Reshaping a minibinder against the UPF0311 protein D3874_02860

The surface covered by this binder was a patchwork: a short, largely hydrophobic helix, a neighbouring stretch of strand, and loops studded with prolines and acidic residues. It belonged to our target, the bacterial UPF0311 protein D3874_02860.

The target sequence: MPQLQSELLFTVFAGLAPPIDIGPSGAGHMLPVYVTGGSFTGPRLRGKVLPGGGDWLRLRADGSGAIDVRICLQTDDGATIFVSYGGRLVIPPEIFAQVMDFGAAQAVDPSRYYFRTNPLFETGSADYAWLNNVVAVGQGRIGDGGVTYEVFAIT

The starting binder, 68 residues long: QKEKKSDSEAFIFVKIAADHFLRNGLFEEAEKLLISFLKRGGEDGEYLFAYMLKNEDFKEFLKKKKKR

Co-folded model of the target and the binder:
Amino acid sequence: MPQLQSELLFTVFAGLAPPIDIGPSGAGHMLPVYVTGGSFTGPRLRGKVLPGGGDWLRLRADGSGAIDVRICLQTDDGATIFVSYGGRLVIPPEIFAQVMDFGAAQAVDPSRYYFRTNPLFETGSADYAWLNNVVAVGQGRIGDGGVTYEVFAIT
Amino acid sequence: QKEKKSDSEAFIFVKIAADHFLRNGLFEEAEKLLISFLKRGGEDGEYLFAYMLKNEDFKEFLKKKKKR
């Protein structure tokens, strides 16, 4: 049985502002959620999450979330990395209120909801250019005023 | 009394999700969401309940389920 192989790149925390309710439209119900900042730490890189990014989140007809994120990272040694990802956020209605309370959601076991993403990277830094050729998967959880992902490179 | 800031964040998502479920006819999901939010306690739960009952189809759904 083939198994997917992966390697931890980093763990990232991104603080989140309250959502902006665009309302229902022909493209679904958009709820942009802006990133206020954060940090990331991993074996080969570490640094800050720059403000100004966000999740152009959409609620789908069944209540699931379609994730659509753009953020910029800055490494401690000064490189900048653009991160782009989609994903899925599927929360049972019974725990939705608890999970969407960003300041208290850490009390909810992350296995009770589905929060997965597919990061891709762009950077002009020679030291981090290897990221340009990596496909990754993020395993996310909500709490502490934002979101936390373990980001794994598919190897 | 005005809404609290932290309650406002959770309540924003919950109200939007409730509207979304109701608009799409997902009344079982809407009820589960409402019950979950009411269990938190506080004034926002009563407001959400009253708000959701403005949807006549949802109100009728709850009446039919109550008879079971």

Every structure and every effect on binding here was computed, not measured.

The binder's first helix set Phe13 against target Pro19, Phe96, Met100 and Phe102, while its second ran along target Pro93 to Asp101. A script made replacements in the binder, always starting from the best design so far, which I will call the baseline.

The first design was H20T/L26N. His20, in the first helix, lay against target Leu59, Arg60 and Ala61 and hydrogen-bonded to the Arg60 backbone, while the binder's loop residue Leu26 touched target Asp62. When the pair was introduced, predicted binding improved, and this became the baseline. Thr20 rested on target Ala61, Asn26 grazed it, and binder Phe13 reached target Leu57. Smaller side chains may have let the helix settle, though neither replacement was tested alone.

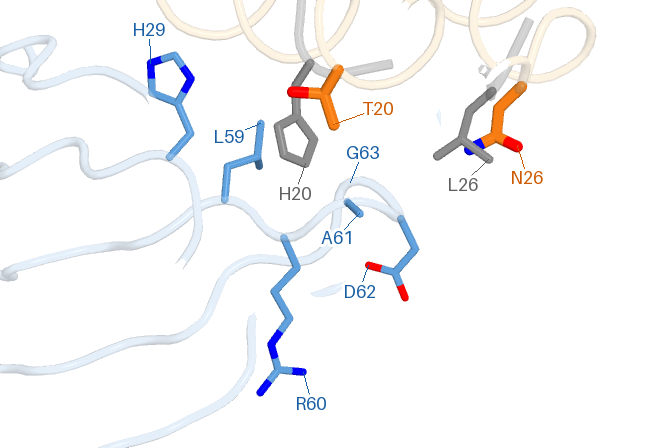
H20T/L26N beside target Leu59 to Gly63, with old side chains gray, new ones orange and target residues blue. Here and below, any dashes link polar atoms that lie close in one sampled model; a bond that most other predictions lack is treated as absent in the text.

Next came F37M, in the second helix, where the ring had leaned on target Ala97. The variant was annotated as preserving predicted affinity, and the baseline stood. Methionine only brushed Ala97, suggesting that close packing there contributed little.

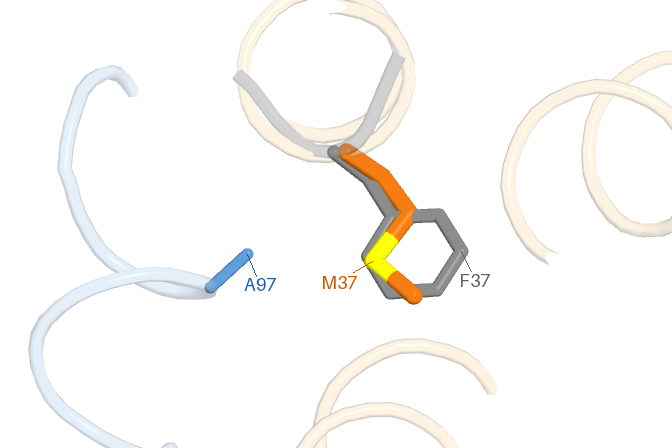
F37M beside target Ala97.

V14I enlarged a first-helix valine that sat against target Phe96 and Ala97. Here was the call: predicted binding was down, so valine stayed. Isoleucine kept both partners, but binder Phe13 lost target Leu57 as other contacts shifted. The extra carbon may have nudged the helix out of place.

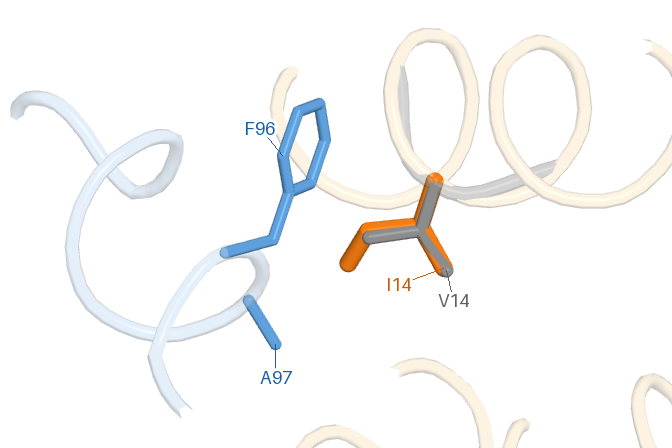
V14I beside target Phe96 and Ala97.

N26W put tryptophan in the binder's loop, where asparagine had skimmed target Ala61. In this binder, the replacement sharply reduced predicted binding and was dropped. The variant could not be placed reliably on the target, so crowding by the large ring is only a guess.

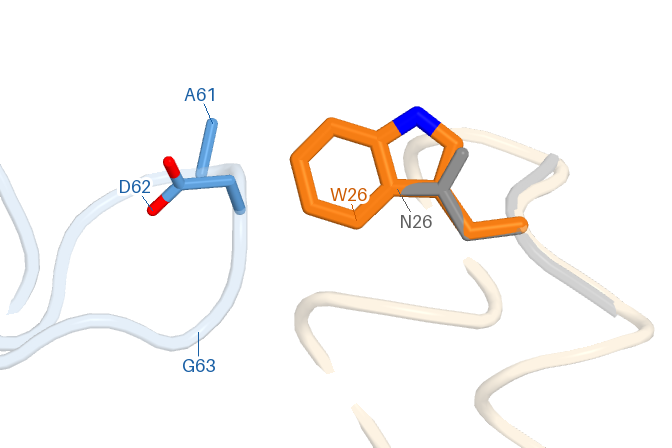
N26W laid onto the earlier design's pose, near target Ala61, Asp62 and Gly63.

I16A trimmed a first-helix side chain that touched target Asp21, His29 and Leu31. By the model's reckoning, this was a far stronger binder, and it became the baseline. Alanine kept His29 and Leu31 and let go of Asp21, while binder Phe13 gained target Val33 and binder Asn24 met target Ala61. Isoleucine had probably been propping the helix away from the surface.

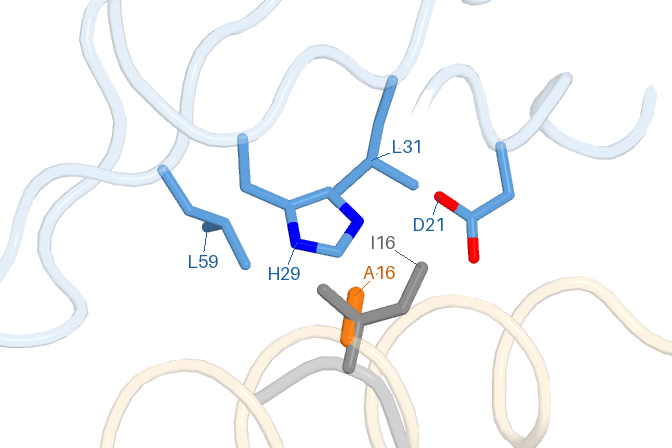
I16A among target Asp21, His29, Leu31 and Leu59.

E9T came early in the first helix. The glutamate touched target Pro18, Pro19 and Phe102 and hydrogen-bonded to the Phe102 backbone, but lay near the like charge of target Asp101. With threonine introduced, predicted binding was essentially unchanged, and Glu9 stayed. Threonine held only Pro19 and Phe102, so relief from repulsion may have offset the lost contacts.

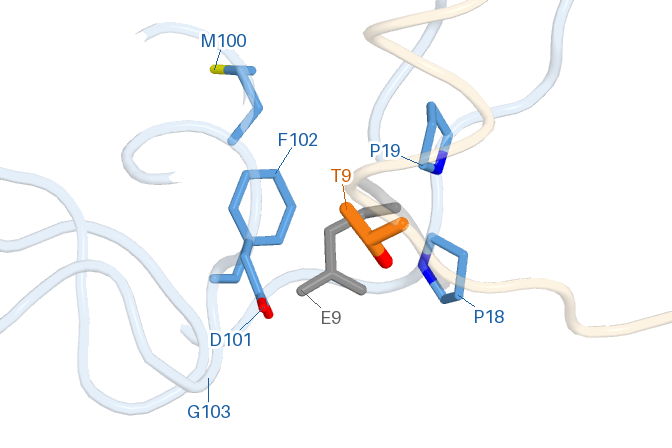
E9T near target Pro18, Pro19, Asp101 and Phe102.

R23M/R40S removed an arginine from each helix: Arg23 lay on target Pro24, and Arg40 formed a salt bridge with target Asp101. The model marked the variant as affinity-preserving, and it was not adopted. Methionine still covered Pro24, while serine found no lasting partner. The salt bridge may have been worth little, as is common where water competes.

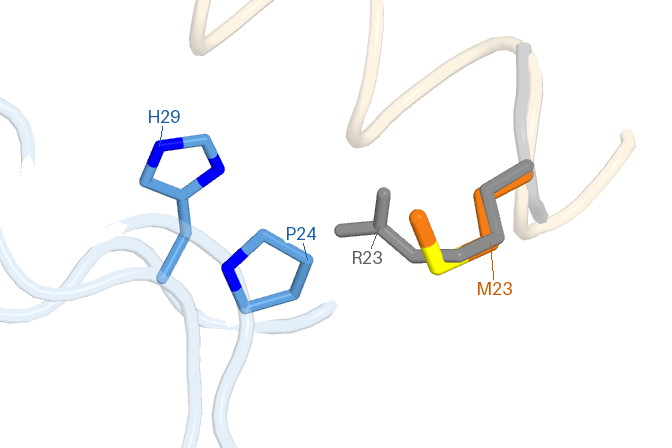
R23M near target Pro24 and His29.

A17E/S36R put charges at two small residues. Binder Ala17 faced target Phe96, and binder Ser36 hydrogen-bonded to target Gln98 and the Glu94 backbone. The computed call was that binding went down, and the baseline held. Glu17 touched target Gly63 and Phe96, Arg36 lay on Glu94 without serine's hydrogen bonds, and the binder's Arg40 lost its salt bridge. Either a charge against an aromatic ring or the lost polar bonds could have been responsible.

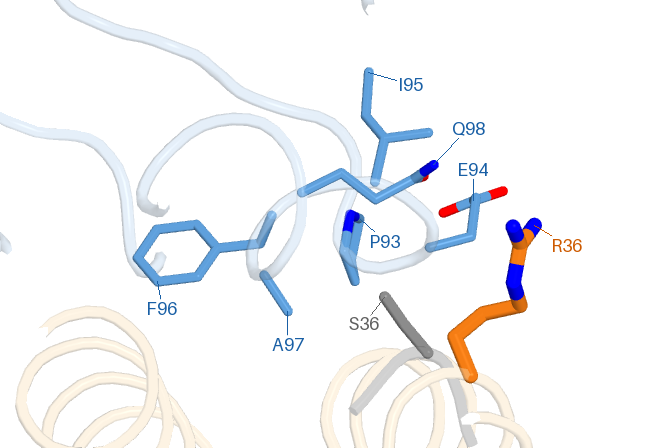
S36R alongside target Pro93 to Gln98.

A16T returned to the alanine over target His29 and Leu31. In this binder, threonine reduced predicted binding, so alanine remained. The new side chain also reached target Leu59, but binder Asn24 lost target Ala61. Threonine and isoleucine both branch close to the backbone, and this spot apparently had little room for either.

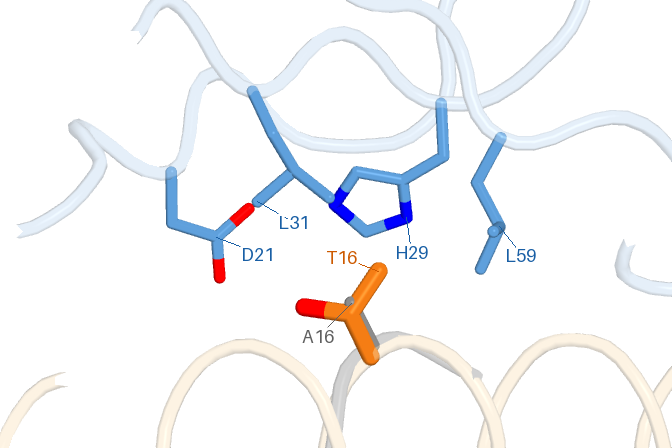
A16T among target Asp21, His29, Leu31 and Leu59.

V14R placed a long, charged side chain where valine met target Phe96 and Ala97. The model reckoned it a weaker binder than the baseline, and it was set aside. Arginine kept those contacts and added hydrogen bonds to the backbone of target Ala97 and Met100, but binder Glu9 lost its hold on target Pro19 and its bond to Phe102. Making room for arginine seemingly cost more than the new bonds returned.

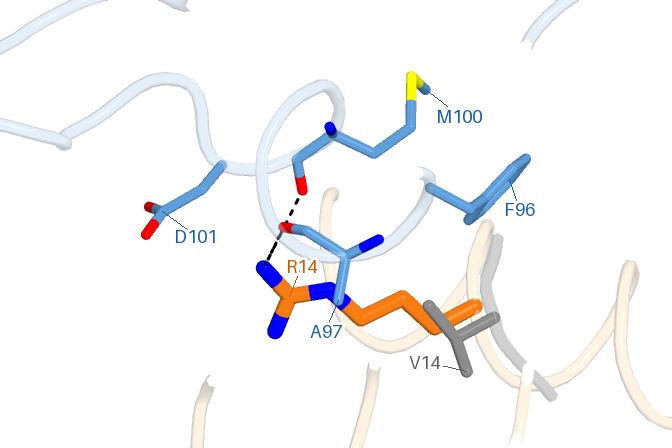
V14R beside target Phe96, Ala97, Met100 and Asp101.

A10M/N26H changed a first-helix alanine touching target Asp101 and the loop asparagine, by now hydrogen-bonded to the backbone of target Ala61. When both went in, modelled binding hardly moved, and neither was kept. Histidine preserved the hydrogen bond, and methionine spread onto target Ala97 and Met100, while binder Arg40 lost its salt bridge. Gains and losses may have been small or may have cancelled.

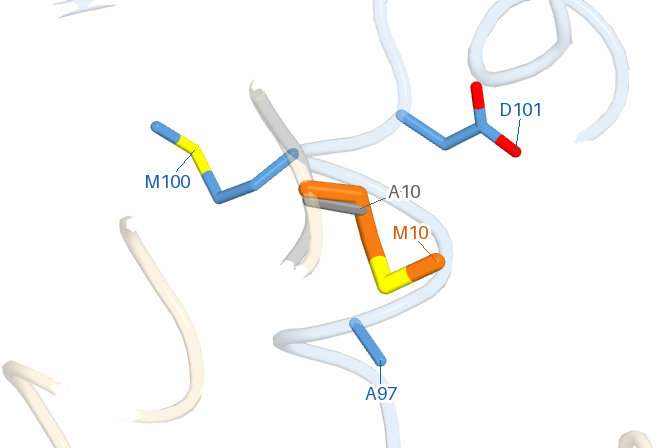
A10M near target Ala97, Met100 and Asp101.

L33V shortened a second-helix leucine resting on target Phe96. This variant was annotated as enhancing predicted affinity and became the baseline. Valine touched target Pro93 as well as Phe96. Binder Lys32 also gained Pro93, binder Phe21 reached target Asp62, and binder Ser36 bonded to the backbone of target Ala97. The shorter side chain probably let the second helix draw closer.

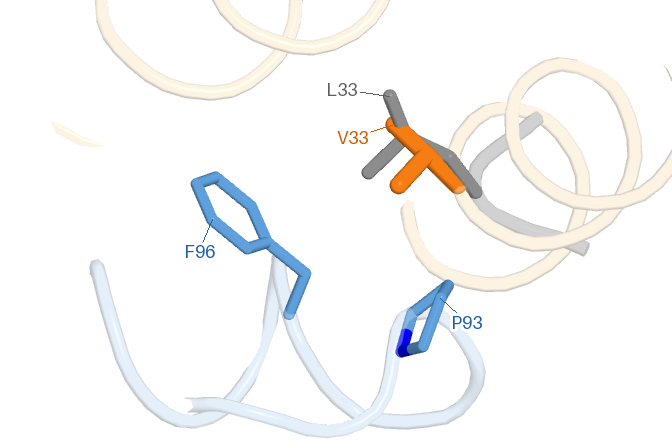
L33V beside target Pro93 and Phe96.

E9R/F21V reversed the charge near target Asp101 and removed a first-helix ring lying on target Asp62 and Gly63. Here the call was that predicted binding fell steeply, and the pair was discarded. Arg9 hydrogen-bonded to the backbone of target Leu16, but Val21 scarcely reached its neighbours, and binder Phe13 and Val33 both lost target Phe96. That loosened hydrophobic centre was the likely cause, though neither replacement can be singled out.

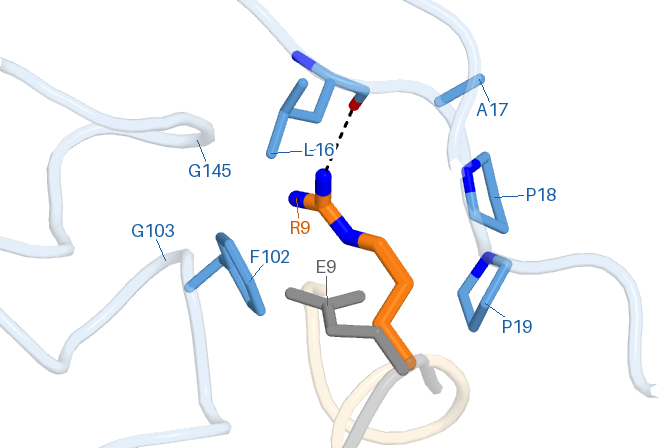
E9R near target Leu16, Pro18, Pro19 and Phe102.

V14M brought a flexible hydrophobic chain to valine's place against target Phe96 and Ala97. In this binder, it greatly reduced predicted binding, and valine stayed. Methionine kept both contacts, yet binder Phe13 and Val33 came off Phe96. As with isoleucine and arginine, added size seemed to disturb packing elsewhere.

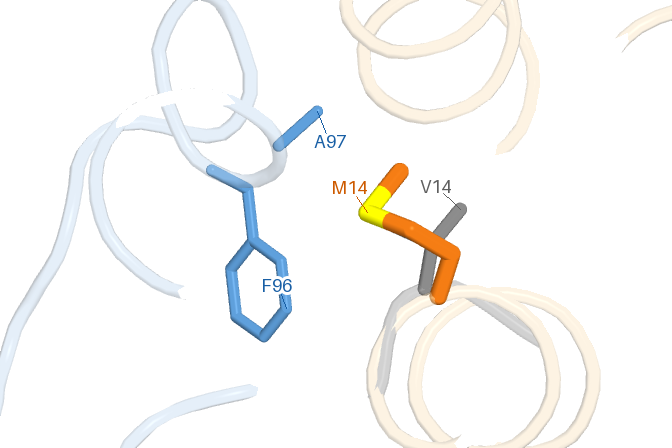
V14M beside target Phe96 and Ala97.

S6E altered a loop serine ahead of the first helix that had no consistent contact with the target. By the model's reckoning, the variant was as good a binder as the baseline, which stood. Glutamate only grazed target Asp101 and Gly103, and was probably too peripheral to matter.

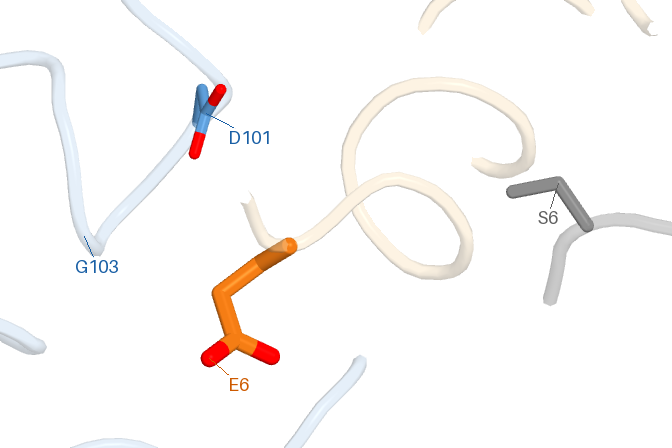
S6E near target Asp101 and Gly103, with the old binder laid onto the new pose.

A10Y enlarged the alanine that touched target Asp101 and now shared a backbone hydrogen bond with target Met100. When tyrosine was introduced, predicted binding weakened, so alanine was retained. The ring lay on target Ala97, Met100 and Asp101, but the backbone bond vanished, as did the bond from binder Glu9 to target Phe102. Since methionine had been tolerated here in a pair, the ring's rigid bulk may have been the trouble.

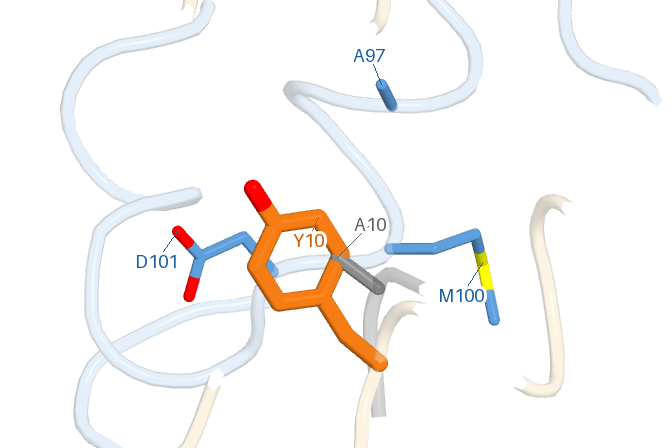
A10Y near target Ala97, Met100 and Asp101.

E9T/I12T changed two binder residues on target Pro19, of which Glu9 also reached target Pro18, Asp101 and Phe102. The variant came out as affinity-preserving in the model, leaving the baseline in place. Both threonines touched Pro19, and Thr9 kept Phe102, suggesting that smaller, polar residues could cover this edge adequately.

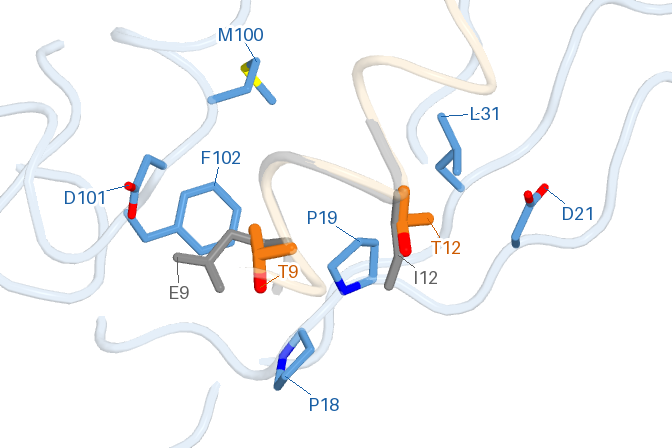
E9T/I12T near target Pro18, Pro19, Asp21 and Phe102.

E9T was then made alone on this baseline, again removing the glutamate bonded to the backbone of target Phe102. The call was that predicted binding stayed flat, and glutamate remained. Threonine touched target Pro19 and Phe102 as before, consistent with an even trade of lost contacts for less repulsion.

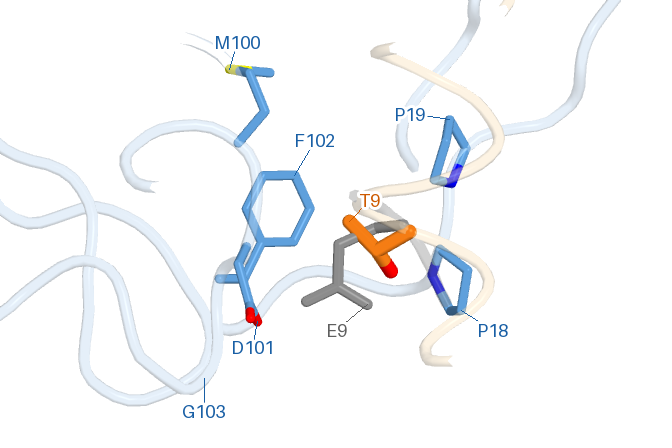
E9T beside target Pro18, Pro19, Asp101 and Phe102.

The best design overall carried I16A/H20T/L26N/L33V. It had a confidently modelled interface and was predicted to bind far better than the start.

Its sequence: QKEKKSDSEAFIFVKAAADTFLRNGNFEEAEKVLISFLKRGGEDGEYLFAYMLKNEDFKEFLKKKKKR

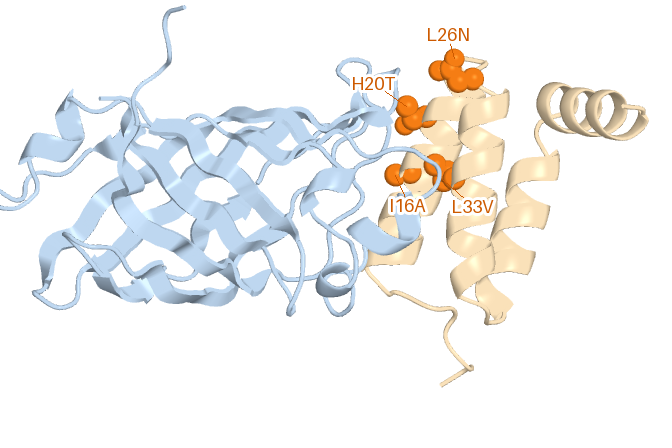
The final complex, with the target pale blue, the binder pale orange and side chains that differ from the start as orange spheres.

So what did this target want? The predictions favored a hydrophobic centre, with binder Phe13, Val14, Ala17 and Val33 gathered around target Phe96, and Phe13 also reaching target Pro19, Leu31, Leu57, Met100 and Phe102. Compact side chains did best around it: alanine at binder position 16 and valine at 14 and 33. With evidence mostly from paired replacements, the predictions also favored the binder's small polar Thr20 and Asn26, its aromatic Phe21 and its hydrogen-bonding Ser36.

Binder positions 6, 12, 23, 37 and 40 tolerated what was tried, and position 9 accepted threonine. The predictions argued against larger residues at 14 or 16, tyrosine at 10, tryptophan at 26, and the pairs A17E/S36R and E9R/F21V. Above all, they favored side chains that appeared to let both helices sit close, even when a bigger one could touch more of the target.